# Substitutions in a nanobody designed against a Runella nucleotidyltransferase domain

The starting design was a nanobody (VHH) modelled against a polymerase beta nucleotidyltransferase domain-containing protein from Runella. Numbering is sequential along each chain and follows no antibody scheme.

Target: MQSLTTIIQYLENSLFFQTYNLEKIGIFGSVAREEDANDLDLLIDGDPSDFKKWIQFKEKIEADLAIKVDIMFEKYADPIILYRAKKDLIYATRH

Starting nanobody: EVQLVESGGGLVQTGDSLRLSCAASGSVGRIDYMAWFRQAPGKQRELVARVSSSGSTTYADFAKVRFTISRDTAKQTVYLQMSSLRPEDTAVYYCAVLTMGFLYWGQGTQVTVSS

The predicted pose of the binder on its target:
């Protein structure tokens, strides 16, 4: 299992921000709480309708980190789930 | 967790019709839209069609005349009716679902159109 620090460094050292036109990537759930995690939960401020873009994004991270990735799109998120996610939220940010 | 199961693919002749199905099961909440996309050999994945929760549809240019997307809300299933199939439509067809803010997609179903 990759640590939170390792995951943040991976995201910030990759070309994800430029390639996917992102300013930040949110990490929430068990990884953000530094607990044992079966998946990596990511919060994205982007347009989910570009399915090709987001499939490529998810698959790349899963391959590199060997962990299941769930992407939640903030614009469409269920309000209760988003409220819970924001309690733990840690951002990897564009440099 | 949401599971997507595509079906209906196969080998068909030029001019044939084929109906693809994709059923969503598991912890499926509010569905904001469902979609089909495809990937031909050596090509990038591309949108075929999308349908929103309100029934609003969007089609790729190549699909506007020959393909119809529809959904069965009670069964949480999306369909792609394909008519007048051409060899150029040969691809793996994937469905996708946006639910509760999360995007899921299936394993894909192969469609092969022989001349």
């Amino acid at each position: 299992m990759q640590s939170l620090t390792t995951i943040i460094q991976y995201l910030e050292n990759s070309l994800f921000f430029q390639t996917y036109n992102l300013e930040k990537i949110g990490i929430f759930g068990s990884v953000a709480r530094e607990e044992d995690a079966n998946d990596l939960d990511l919060l994205i401020d982007g347009d989910p309708s570009d399915f090709k873009k987001w499939i490529q994004f998810k698959e790349k991270i899963e391959a590199d980190l060997a962990i299941k990735v769930d992407i939640m799109f903030e614009k469409y998120a269920d309000p209760i789930i988003l409220y819970r996610a924001k309690k733990d939220l840690i951002y990897a940010t564009r440099h | 967790e949401v599971q997507l199961v595509e079906s209906g693919g196969g080998l068909v002749q030029t001019g044939d019709s084929l109906r693809l199905s994709c059923a969503a099961s598991g912890s499926v909440g509010r569905i904001d839209y469902m979609a089909w996309f495809r990937q031909a050999p050596g090509k990038q994945r591309e949108l075929v069609a999308r349908v929103s929760s309100s029934g609003s549809t969007t089609y790729a240019d190549f699909a506007k005349v020959r393909f119809t997307i529809s959904r069965d809300t009670a069964k949480q299933t999306v369909y792609l009716q394909m008519s007048s199939l051409r060899p150029e439509d040969t691809a793996v067809y994937y469905c996708a679902v946006l639910t509760m803010g999360f995007l899921y997609w299936g394993q894909g179903t192969q469609v092969t159109v022989s001349s």

The nanobody's CDR3 lay against the target strand from Asp70 to Phe73 and reached nearby Tyr76. Its framework residues Phe37, Arg45 and Trp105 covered Ile55 on a target helix, with Arg45 also forming a salt bridge to target Glu59. Side chains from CDR1 and CDR3 met at target Phe51.

All structures and outcomes were computed, with a model's score of the interface taking the place of a binding experiment. Each mutant was compared with its parent, the best design up to that point.

## Phe102→Asn

Phe102→Asn, in CDR3, caused a large fall in predicted affinity and was discarded. The phenylalanine had rested against target Phe28, Asp70, Ile71 and Met72, whereas the mutant could not be placed on the target with confidence. A small polar amide was probably a poor replacement for a ring on this largely nonpolar patch.

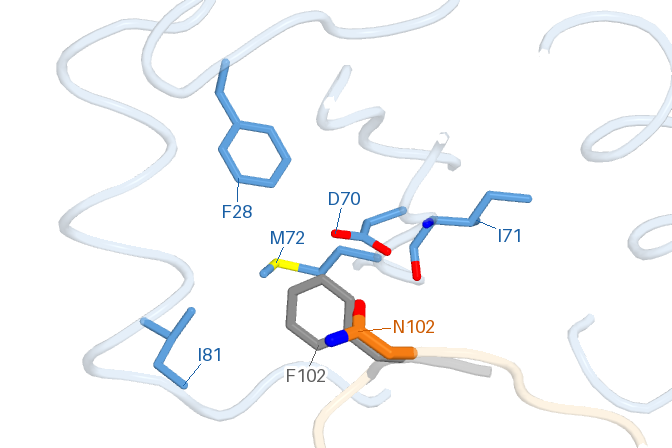
Phe102→Asn near target Phe28, Ile71 and Met72, with the old side chain gray, the new one orange and target residues blue. Here and below, any dashes link polar atoms that lie close in one sampled model; a bond that most other predictions lack is treated as absent in the text.

## Leu103→Pro

The CDR3 mutant Leu103→Pro was far inferior by the score and was set aside. Leucine had contacted target Phe51 and Phe73, but proline yielded no reliable binding geometry. Proline restricts the backbone and lacks an amide hydrogen, either of which could have disturbed the loop beside the target strand.

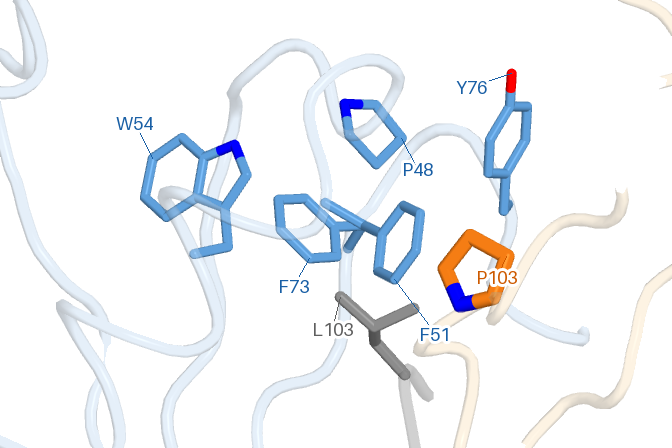
Leu103→Pro with target Phe51, Trp54 and Phe73.

## Asp32→Leu

With Asp32→Leu in CDR1, predicted affinity decreased, and the parent was retained. Both side chains touched target Tyr76, but that tyrosine lost its contact with nanobody Leu98 and its backbone hydrogen bond from nanobody Arg30. A new contact between nanobody Phe37 and target Lys52 apparently did not compensate. Aspartate may have helped to position its neighbors.

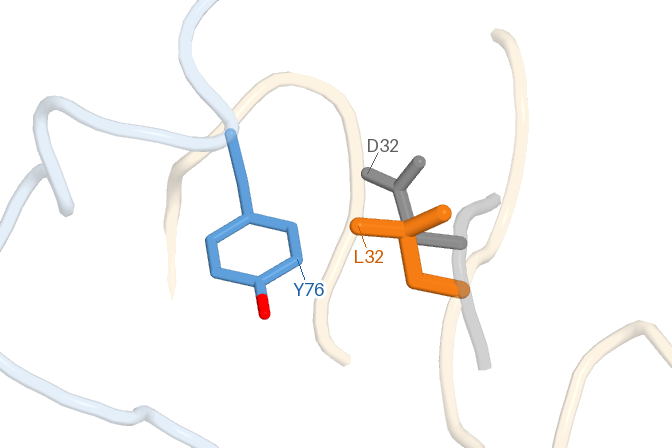
Asp32→Leu beside target Tyr76.

## Gly101→Ala

Predicted affinity fell sharply with Gly101→Ala, which was rejected. This CDR3 glycine had made backbone-to-backbone hydrogen bonds with target Phe73 and Tyr76; with alanine, the placement of the nanobody became uncertain. The close approach may have required glycine's small size or its wider range of backbone angles.

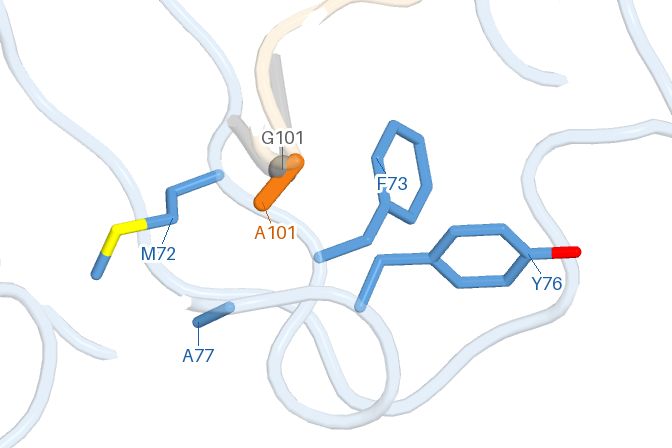
Gly101→Ala with target Phe73 and Tyr76.

## Ala96→Leu

Ala96→Leu raised predicted affinity, and this mutant became the parent. The residue, at the base of CDR3, contacted target Phe51 both before and after. The larger aliphatic side chain plausibly buried more of the aromatic ring.

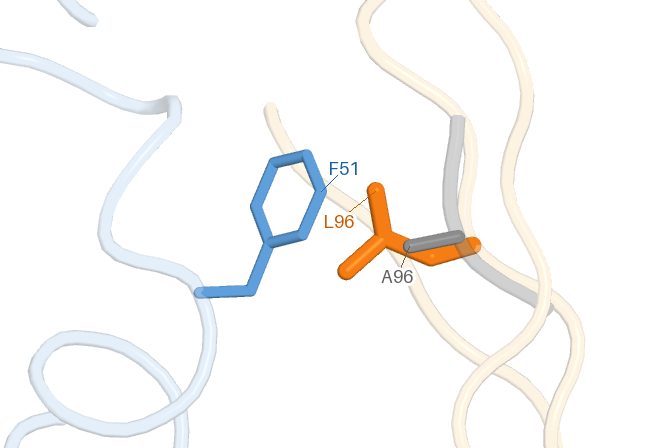
Ala96→Leu beside target Phe51.

## Ala35→Met

Ala35→Met, in CDR1, greatly decreased predicted affinity and was not adopted. Methionine touched target Phe51, as alanine had. The only other difference was that nanobody Glu1 no longer lay near the like-charged target Asp39, so the contacts did not explain the loss.

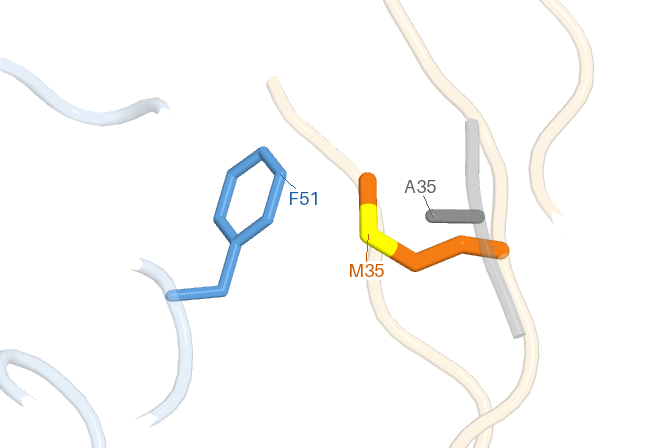
Ala35→Met beside target Phe51.

## Met100→Ser

Predicted affinity was essentially unchanged by Met100→Ser in CDR3, so methionine stayed. Serine gave up the side-chain packing against target Asp78 and Ile81 but preserved the backbone hydrogen bond to Asp78. That packing seemed to contribute little.

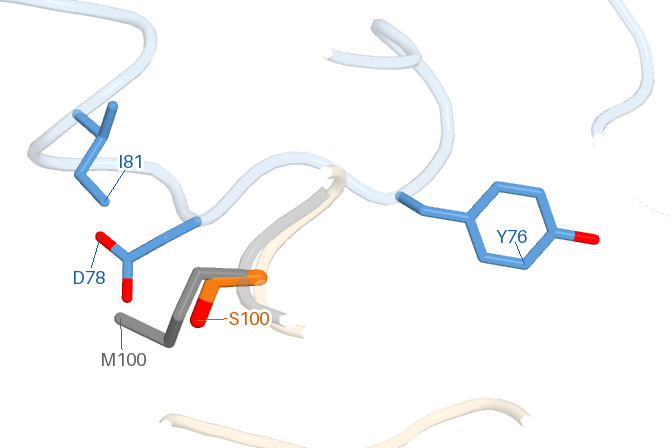
Met100→Ser with target Asp78 and Ile81.

## Asp32→Ser and Tyr33→Lys

The CDR1 double mutant Asp32→Ser, Tyr33→Lys was much inferior by the score and was dropped. Serine only grazed target Tyr76, which aspartate had lain against, and lysine contacted Tyr76 where tyrosine had contacted target Phe51. Nanobody Arg30 again lost its hydrogen bond to Tyr76, while framework Phe37 and Leu47 lost contact with target Ile55 and Phe51, respectively. Poorer coverage of this hydrophobic surface was a likely cause, but neither substitution could be blamed individually.

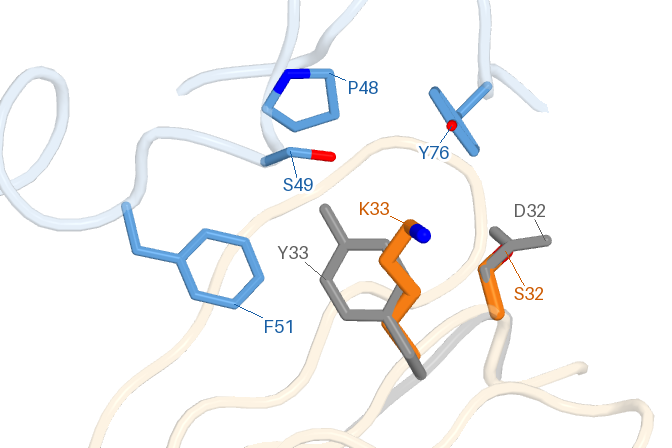
Asp32→Ser and Tyr33→Lys with target Phe51 and Tyr76.

## Tyr33→Phe and Arg50→Lys

Together, Tyr33→Phe in CDR1 and Arg50→Lys in CDR2 increased predicted affinity, and both were carried forward. The ring at position 33, now without its hydroxyl, exchanged target Phe51 for Pro48, a suitable nonpolar partner. Arginine had made only marginal contact with target Ser49 and Phe51, and lysine merely brushed Ser49. The gain could not be assigned to either substitution alone.

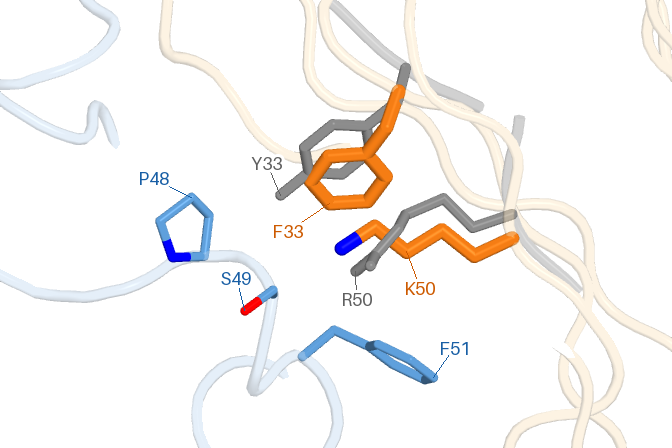
Tyr33→Phe and Arg50→Lys with target Pro48, Ser49 and Phe51.

## Ala35→Met

Introduced into the parent carrying Phe33 and Lys50, Ala35→Met made predicted affinity rise and was kept. Alanine had no consistent target contact in this background, whereas methionine reached target Phe51. The same substitution had been strongly unfavorable alongside Tyr33 and Arg50. One interpretation is that replacing those residues opened space beside Phe51 that a flexible, nonpolar side chain could fill.

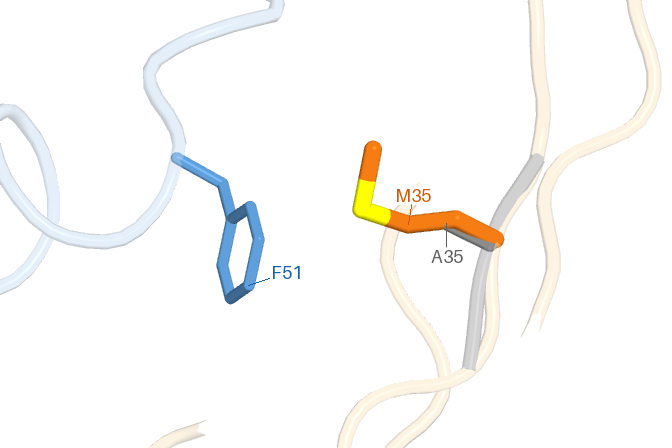
Ala35→Met with target Phe51.

## Phe102→Ser

Phe102→Ser lowered predicted affinity steeply and was not retained. In this parent the ring contacted target Phe28, Asp70, Ile71, Met72 and Ile81, while serine scarcely reached Ile71 and Met72. The backbone hydrogen bond between nanobody Met100 and target Asp78 also disappeared. As with asparagine, a small polar residue appeared unable to anchor the loop.

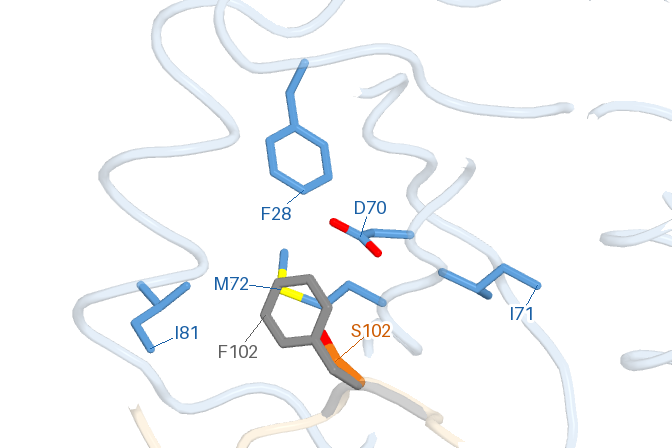
Phe102→Ser with target Phe28, Ile71, Met72 and Ile81.

## Leu103→Trp

A large decrease in predicted affinity followed Leu103→Trp, and the parent stood. Leucine had by now settled against target Trp54 and Phe73, with a backbone hydrogen bond to target Ile71. Tryptophan added contacts with target Pro48, Phe51 and Ile55 but lost that bond. Elsewhere, nanobody Phe33 gained contact with target Tyr76, and nanobody Arg45 left target Lys52. The bulky indole may have pushed the CDR3 backbone off the strand.

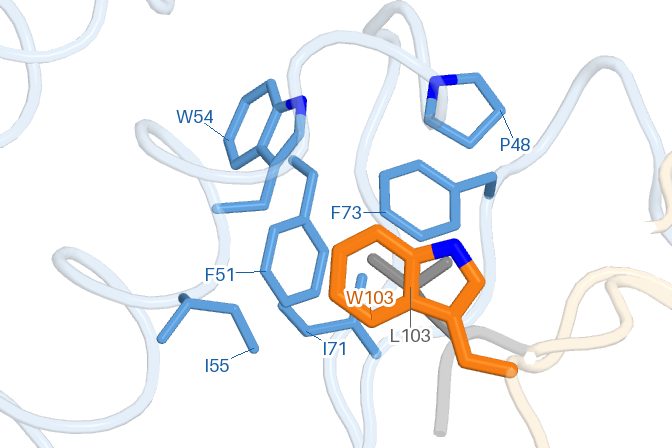
Leu103→Trp with target Phe51, Trp54, Ile71 and Phe73.

## Phe33→His

Phe33→His proved far inferior by the score and was discarded. Phenylalanine had lain on target Pro48, but histidine found no stable partner. Nanobody Leu47 also lost contact with target Phe51, and Lys50 lost the hydrogen bond it made to target Ser49 in this parent. The smaller, more polar ring was probably ill suited to the proline surface.

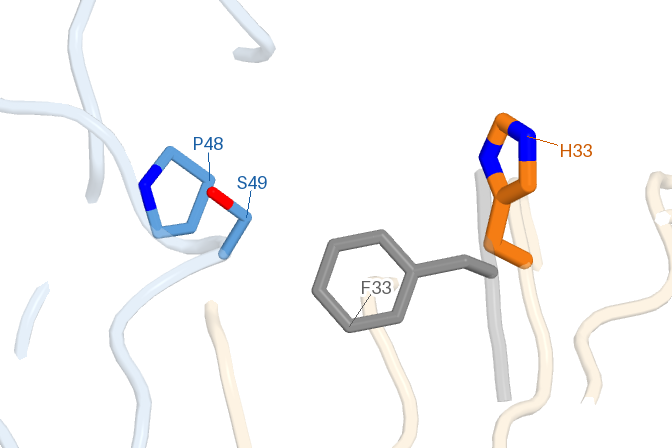
Phe33→His with target Pro48 and Ser49.

## Leu103→Tyr

Predicted affinity fell with Leu103→Tyr, so leucine remained. Tyrosine kept leucine's contacts with target Trp54 and Phe73, extended to Pro48, Phe51 and Ile55, and hydrogen-bonded to the Pro48 backbone. Like tryptophan, however, it forfeited the backbone bond to target Ile71, and nanobody Phe37 lost contact with Ile55. Both aromatic mutants suggested that extra contacts could not offset disrupted pairing with the strand.

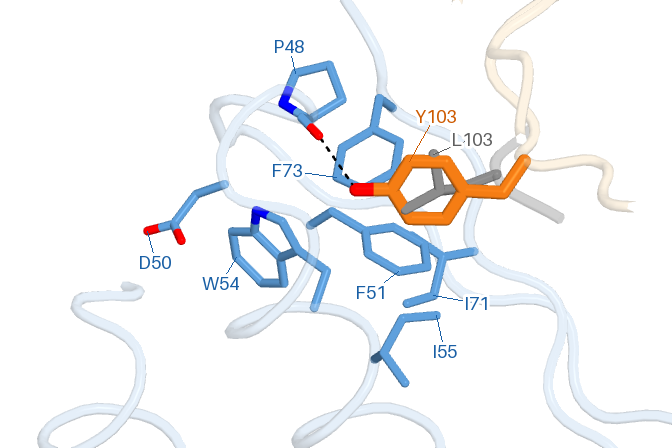
Leu103→Tyr with target Pro48, Trp54, Ile71 and Phe73.

## Gly101→Pro

Gly101→Pro produced a steep fall in predicted affinity and was rejected. The glycine's backbone hydrogen bonds to target Phe73 and Tyr76 gave way to a complex that could not be modelled confidently. Proline adds bulk, limits backbone angles and cannot donate a hydrogen bond. Together with the alanine mutant, this pointed to a need for glycine.

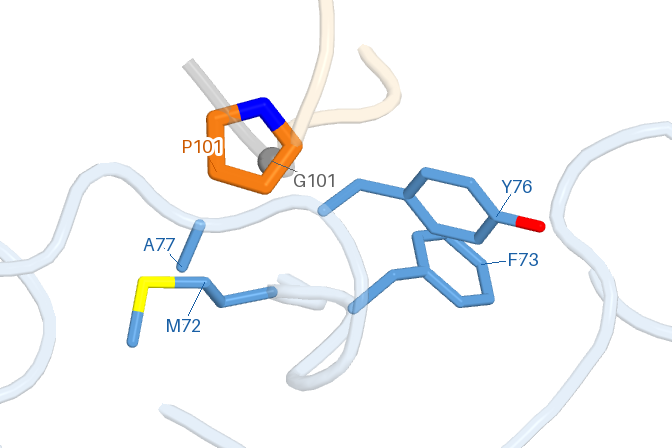
Gly101→Pro with target Phe73 and Tyr76.

## Met100→Phe

Met100→Phe left predicted affinity about level, and the parent was kept. Phenylalanine reproduced methionine's packing against target Asp78 and Ile81 and its backbone hydrogen bond to Asp78. Since serine had also been neutral, this position seemed to contribute mainly through its backbone.

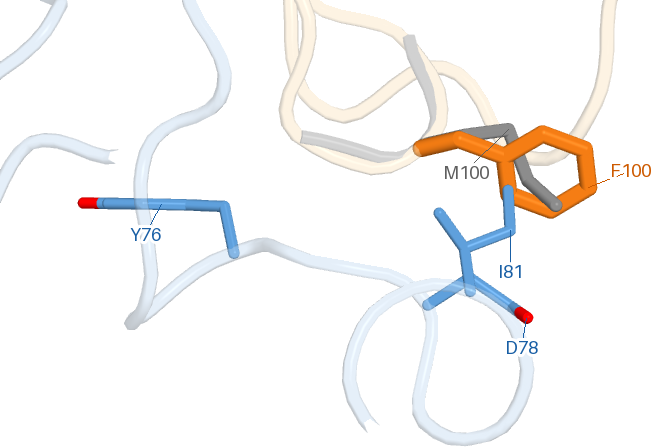
Met100→Phe with target Asp78 and Ile81.

## Final design

The best design carried Tyr33→Phe, Ala35→Met, Arg50→Lys and Ala96→Leu. It was far superior to the starting nanobody by the score, and its interface was modelled with confidence.

Final nanobody: EVQLVESGGGLVQTGDSLRLSCAASGSVGRIDFMMWFRQAPGKQRELVAKVSSSGSTTYADFAKVRFTISRDTAKQTVYLQMSSLRPEDTAVYYCLVLTMGFLYWGQGTQVTVSS

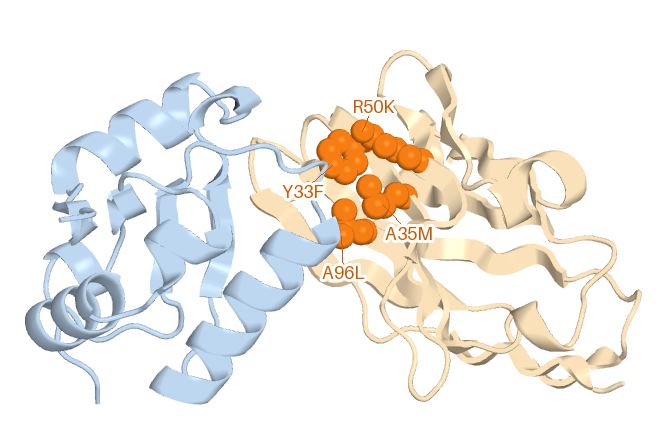
The final complex, with the target pale blue, the nanobody pale orange and side chains that differ from the start as orange spheres.

## What the predictions favored

The predictions favored a CDR3 whose backbone paired closely with target Ile71, Phe73 and Tyr76. This segment did best with glycine at 101, a large hydrophobic ring at 102 against the target's Phe28 and Met72 patch, and leucine at 103 against target Trp54 and Phe73. Position 100 accepted both small and large side chains.

Around target Phe51 and Pro48, nonpolar side chains were preferred: Leu96, Phe33 and Met35, although methionine helped only once Phe33 and Lys50 were present. Asp32 was best left in place, possibly because it supported the Arg30 hydrogen bond to target Tyr76. Framework Phe37, Arg45 and Trp105 covered target Ile55 in both the starting and final designs, but were never varied.

The changes to avoid, by these predictions, were any side chain at 101, small polar residues at 102, proline or bulky aromatics at 103, and histidine at 33.